# A helical minibinder against an LPS-assembly lipoprotein

A proline in a surface loop was the landmark of this site on the LPS-assembly lipoprotein from Paracoccaceae. Its ring offered a small nonpolar ledge, and the 93-residue minibinder rested aromatic side chains on it.

Target sequence: MWLSSRRGFLSAALALAGCGLTPVMEPSSQQLYNQVLIQAPVNRAEYELVRNLEAQLGGAKSARFALHYELKVTEDNIVVSAAQEISRYSLVGELEYSLLDNNGAILTHQSAKSFTGYSATGTTVATQRAQRDAYDRLMVILAKQVSTALLTLDLP

Starting binder: DSEDLFDQLVRMLEEGASDEEIERAIAEIVREYGPNNASRFEALVELAEKFGVDGESAGFAVDYLQRKGLSDEEILRRLYSIAKWKKRLAENQ

Predicted starting complex, target first:
Amino acid sequence: MWLSSRRGFLSAALALAGCGLTPVMEPSSQQLYNQVLIQAPVNRAEYELVRNLEAQLGGAKSARFALHYELKVTEDNIVVSAAQEISRYSLVGELEYSLLDNNGAILTHQSAKSFTGYSATGTTVATQRAQRDAYDRLMVILAKQVSTALLTLDLP
Amino acid sequence: DSEDLFDQLVRMLEEGASDEEIERAIAEIVREYGPNNASRFEALVELAEKFGVDGESAGFAVDYLQRKGLSDEEILRRLYSIAKWKKRLAENQ
């Protein structure tokens, strides 16, 4: 297997963490990768969220953990220029989530919040495309926050 | 009485039946609908709606899980897990 310098650094960091940590502690990345069964999405936004979470946590082949979440996206019109017919919209995403073990015990419950925006001009199709792209970007950001929080979690 | 298995499952959820009782009820529902149900998708969506997922959301989730290759029983257990989680959070608030 060929490795880039960044992949080599990550491998070395994991080895050092294994040598320098207390005996009762394991890096959560070793416990979580390919071990998290992520809640099924109920709409396109959640589908993108789950796809990005799987990119970070791996697909569950045998699940030791479950990830549940509740996503709320609020969209507000924040700037309107009648002279130029330009509108700006803000998307705020709030995500509540829990990581559970095989027995259903909640190991952690946290929240993530972020935002993105888009500008729209004139046409309905262009606005819909800009809105979709903004939703996709928001889901990437939220998924990264969740995966980072979970992979740095001190699991017993 | 004439109460169907779906209404019984909903009542068990509301009364706090154990996970084992709920999973057993799910298996019985799947067994009853499996041989004679031309659209298992519709049956799964109806059950997801009884867990509190609206019909459009339920259809999306069931379709997603079917494409992942999950059995009907596994799909219902996954949907029930969501409802259980939400109930636990509500009770802790």

All structures and binding effects here were computed rather than measured, and may be mistaken.

That proline was P41. From binder helix 4, S57, F60, Y64 and L65 covered the target's A40–R44 loop and nearby Y47, while Y64 and K68 reached target E54. Helix 5 crossed the target's strands, with binder R78 on L37, S81 and I82 at H68, and W85 spanning H68 to E70 and S98. Beyond them, binder R88 and L89 met target G104, I106 and H109. This design was the first running best.

## The rim and the strand face

The first candidate combined K68H, R78L and L89N, and predicted affinity was far lower. Binder K68 had formed a salt bridge with target E54, which a shorter, mostly neutral histidine would struggle to keep. No reliable bound arrangement emerged, however, so the loss could not be assigned to one replacement.

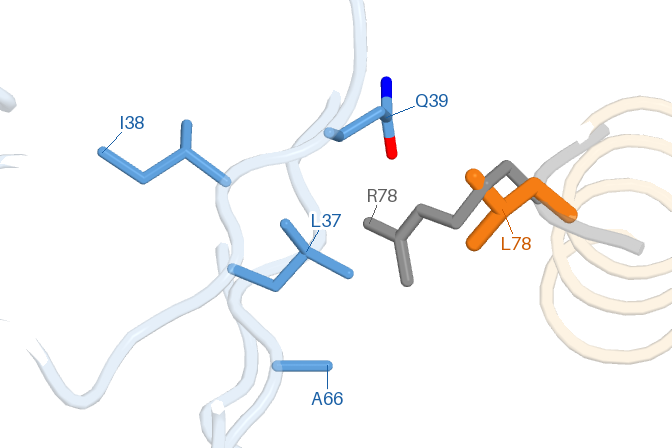
R78L overlaid on the earlier pose near target L37 and I38, with the old side chain gray, the new orange and target residues blue. In every panel, a dashed line is a polar contact in that particular model; the discussion ignores those that don't recur across predictions.

A61D with I82E also gave much lower predicted affinity. Binder A61 had grazed the proline loop, and I82 had lain against target Q39 and H68. The binder found no convincing placement, perhaps because partly burying carboxylates cost too much.

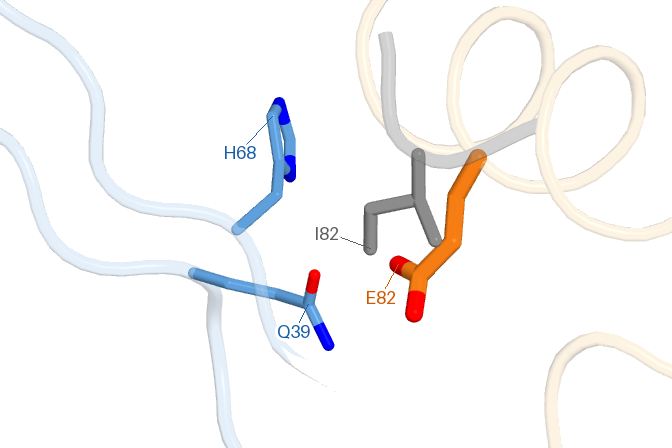
I82E superimposed on the earlier pose beside target Q39 and H68.

With K68Y, R78A and R88F, predicted affinity fell steeply. Tyrosine could not reproduce the salt bridge to target E54, alanine offered little to target L37, and phenylalanine could not hydrogen-bond to the backbone of target G104. These were plausible costs only, since the docking was uncertain.

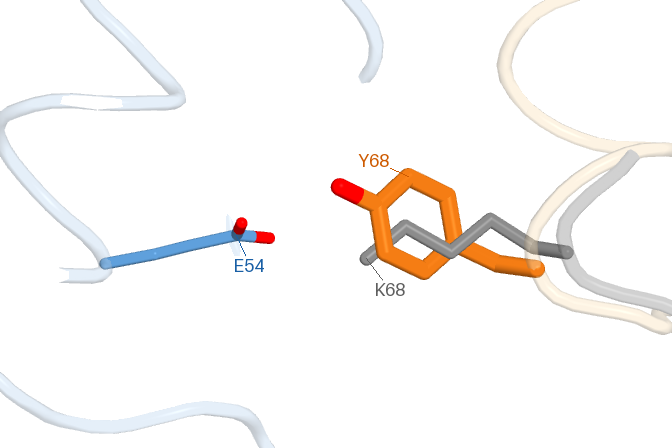
K68Y placed on the earlier pose next to target E54.

## The proline loop and its flanks

F60W, Y64L and R88Q came next, and predicted affinity was far lower. The binder's F60 and Y64 rings had shared target P41 and Y47. Enlarging one and removing the other may have spoiled that fit, though there was no dependable complex to inspect.

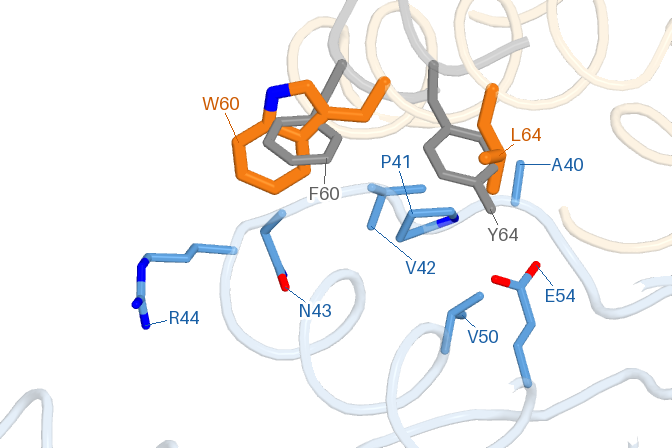
F60W and Y64L overlaid on the earlier pose along target A40–R44, V50 and E54.

Predicted affinity dropped sharply for F60L with L65I, and the binding mode was unresolved. Both replacements kept the surface hydrophobic, suggesting that shape mattered: leucine lacks the flat face that had covered the loop, and isoleucine branches closer to the backbone than the leucine that had met target A40.

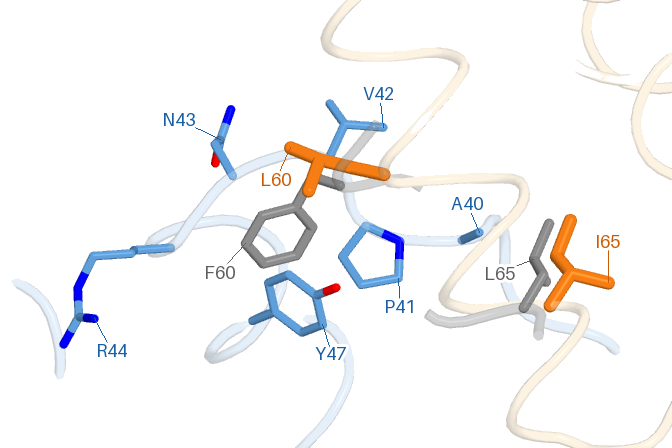
F60L and L65I beside target A40–R44 and Y47.

The candidate carrying R78K and R88V had much lower predicted affinity and no trustworthy pose. The binder's arginines had leaned on target L37 and I106, with R88 also bonding to the G104 backbone. Lysine preserves charge without the flat guanidinium group, and valine gives up both reach and side-chain hydrogen bonding; either could have mattered.

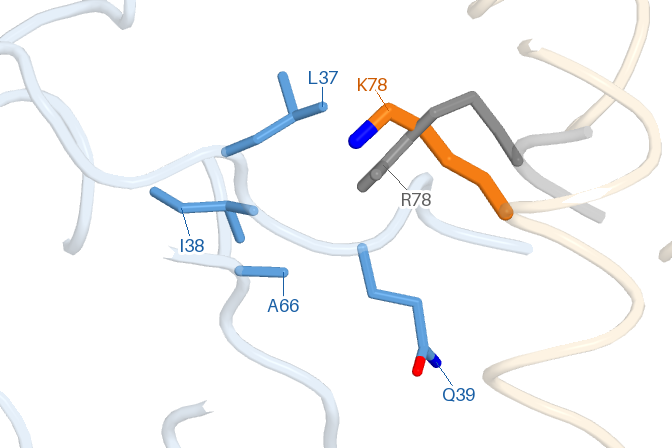
R78K set onto the earlier pose near target L37, I38 and Q39.

F60Y, L65V and L89K left predicted affinity far lower. They added a hydroxyl at the loop, shortened the side chain at target A40 and put a charge where leucine had touched target H109. With the binder's position in doubt, these effects could not be separated.

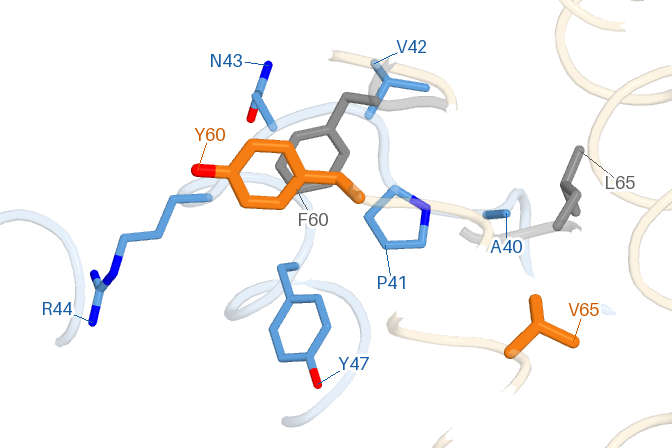
F60Y and L65V with target A40–R44 and Y47.

For Y64F with R88W, predicted affinity was essentially unchanged, and the starting design remained the running best. Binder F64 kept target A40, P41 and Y47 without the hydrogen bond to E54. Binder W88 lost the bond to target G104 but lay on I106 and H109. Meanwhile binder L89 shifted from target H109 to E70, which also gained a salt bridge from binder K86. The lost hydrogen bonds therefore seemed dispensable, or at least replaceable.

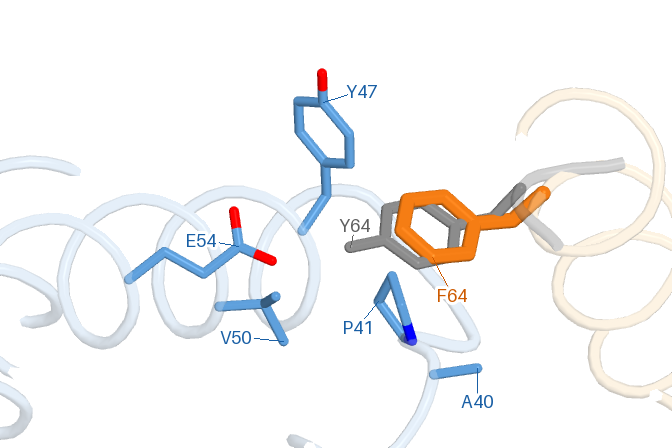
Y64F among target A40, P41, Y47, V50 and E54.

Pairing S57L with R88T lowered predicted affinity. Binder L57 still met target V42, but the short T88 only brushed target I106 and made no bond to G104. Binder F60 also lost target P41, N43 and Y47, suggesting a looser fit at both ends of the site.

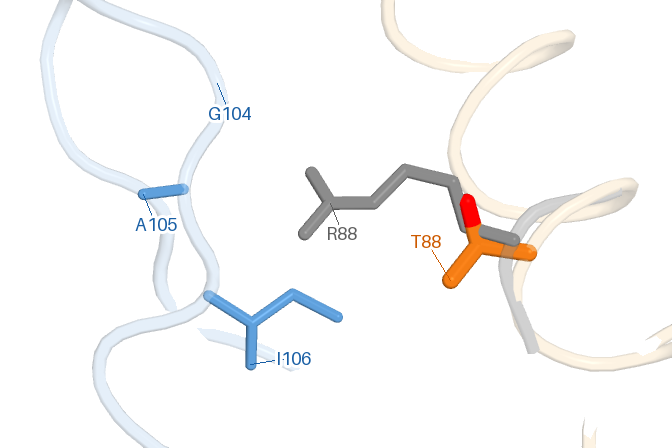
R88T beside target G104, A105 and I106.

Y64T and S81T produced a large fall in predicted affinity, with no well-defined complex. Threonine could hardly replace a ring on target P41 and Y47. It kept a hydroxyl where binder S81 had bonded to target H68, but its branching is unfavorable in helices and may have hurt at either position.

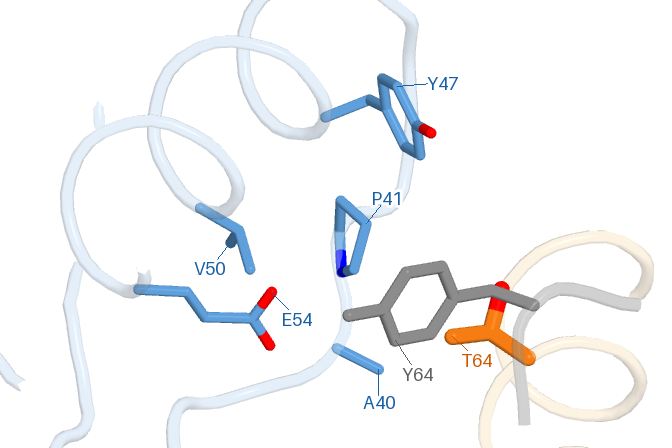
Y64T superimposed on the earlier pose near target P41, Y47 and E54.

When S57L was combined with A61Y, predicted affinity was far lower. A rigid ring may not have fitted where binder A61 had skimmed target A40–V42. The docking was unreliable, though, and S57L was never tested alone.

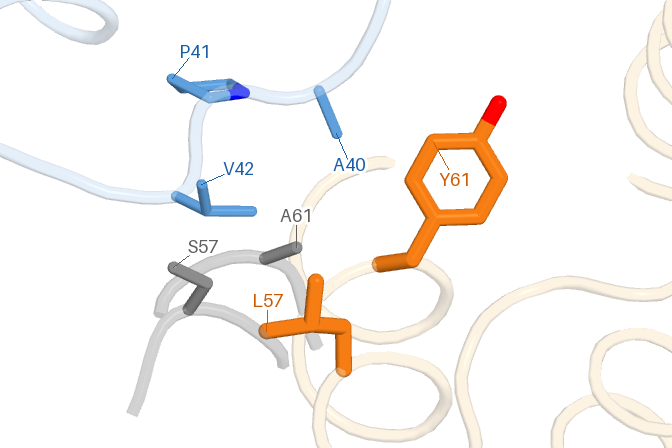
A61Y and S57L at target A40, P41 and V42.

A61I, S81T and L89Y likewise yielded much lower predicted affinity. Branched side chains now stood at the positions facing the loop and target H68, and a ring replaced the leucine at target H109. Crowding or helix strain was possible, but no credible pose was available to show it.

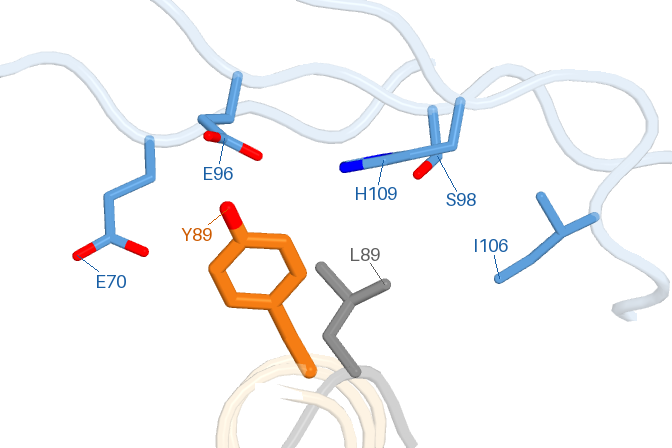
L89Y overlaid on the earlier pose near target E70, I106 and H109.

## From target E54 across the loop to Q39 and H68

K68R with L76A gave higher predicted affinity, and this candidate became the running best. Binder R68 kept the salt bridge to target E54, while position 76 had no steady target contact before or after. Arginine may have paired better with the carboxylate, or alanine may have adjusted the binder's own packing; the contacts did not explain the gain.

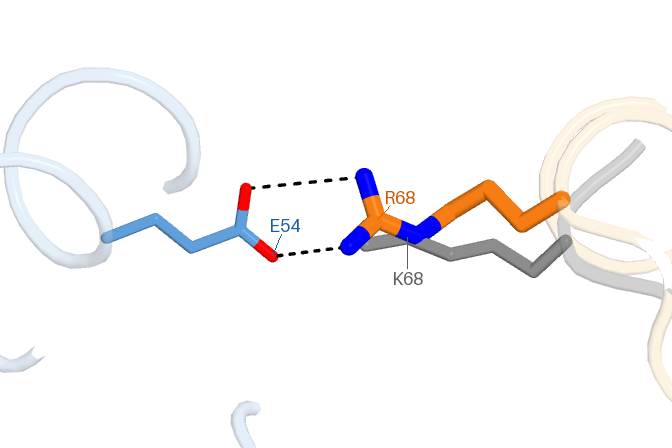
K68R opposite target E54.

On that background, F60Q, Y64W and S81L sent predicted affinity far lower. Binder W64 retained target A40, P41 and Y47 and added V50. But Q60 lost target P41 and Y47 and only grazed V42 and N43, while L81 lost the hydrogen bond to target H68. The larger ring apparently could not make up for the other changes.

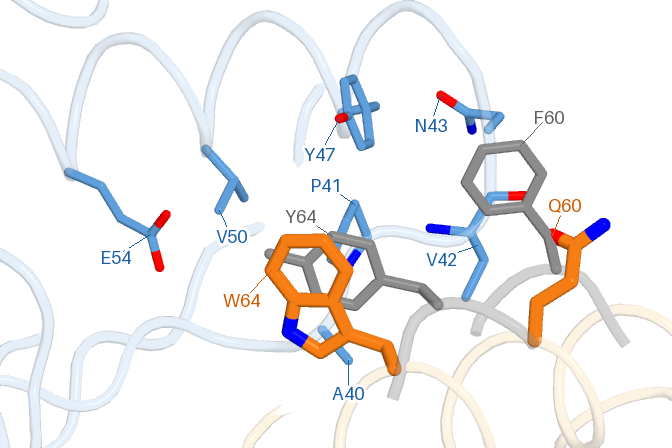
Y64W and F60Q near target A40–N43, Y47 and V50.

With A61K, S81A and I82N, predicted affinity was higher, and all three joined the running best. Binder K61 settled against target A40 and V42, perhaps because its flexible chain could lie along the loop as aspartate, tyrosine and isoleucine could not. Binder A81 gave up the hydrogen bond to target H68, but N82 bonded to both Q39 and H68. A neutral amide, able to donate and accept, plausibly suited this polar patch, although no replacement was isolated.

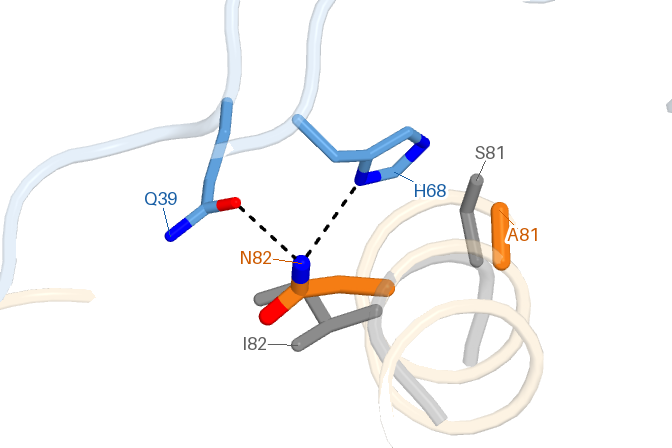
I82N and S81A facing target Q39 and H68.

K61R and R78H lowered predicted affinity relative to this new running best. Binder R61 kept target A40 and V42, and H78 stayed on target L37 but lost the hydrogen bond that R78 had by then formed with the I38 backbone. Binder F60 also slipped off target P41, N43 and Y47. New contacts elsewhere, including binder L70 on target L37 and binder W85 on target E96, seemingly did not compensate.

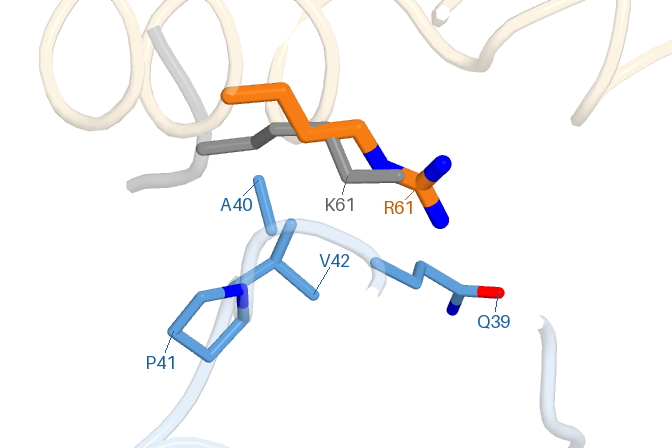
K61R alongside target Q39–V42.

For Y64F, L65A and N82F, predicted affinity was much lower. Binder F82 touched target Q39 and H68 without hydrogen bonds, A65 no longer reached target A40, and F64 exchanged target Y47 for V50. Binder S57 and F60 also lost loop contacts. Because Y64F had been tolerated in another combination, the other replacements were the likelier causes.

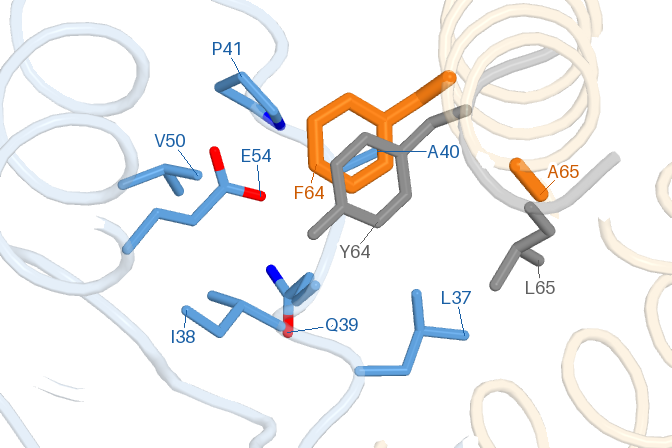
Y64F and L65A near target A40, P41 and V50, with the old binder overlaid on the new pose.

## The interface as a whole

The best design overall carried A61K, K68R, L76A, S81A and I82N, with a confidently modelled interface and higher predicted affinity than the start.

Final binder: DSEDLFDQLVRMLEEGASDEEIERAIAEIVREYGPNNASRFEALVELAEKFGVDGESAGFKVDYLQRRGLSDEEIARRLYANAKWKKRLAENQ

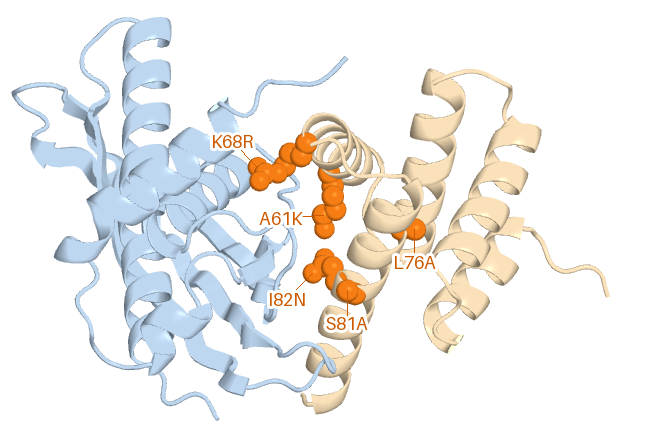
The final complex, with the target pale blue, the binder pale orange and side chains that differ from the start as orange spheres.

On binder helix 4, the predictions favored phenylalanine at 60 and an aromatic ring at 64 over target P41 and Y47, lysine at 61 and leucine at 65 against target A40, and a long positive side chain at 68 for target E54.

On helix 5, they favored arginine at 78 along target L37 and I38, and a small residue at 81 beside asparagine at 82 for target Q39 and H68. Positions 88 and 89 were best served by a large side chain reaching target I106 and a leucine near H109. Binder W85 covered the strands broadly, but was never varied.

The changes to avoid, with the caution that replacements always came in groups, were removing the rings over the proline, shortening 65, 78 or 88, neutralizing 68, and putting acidic or bulky, rigid side chains at 61 or 82.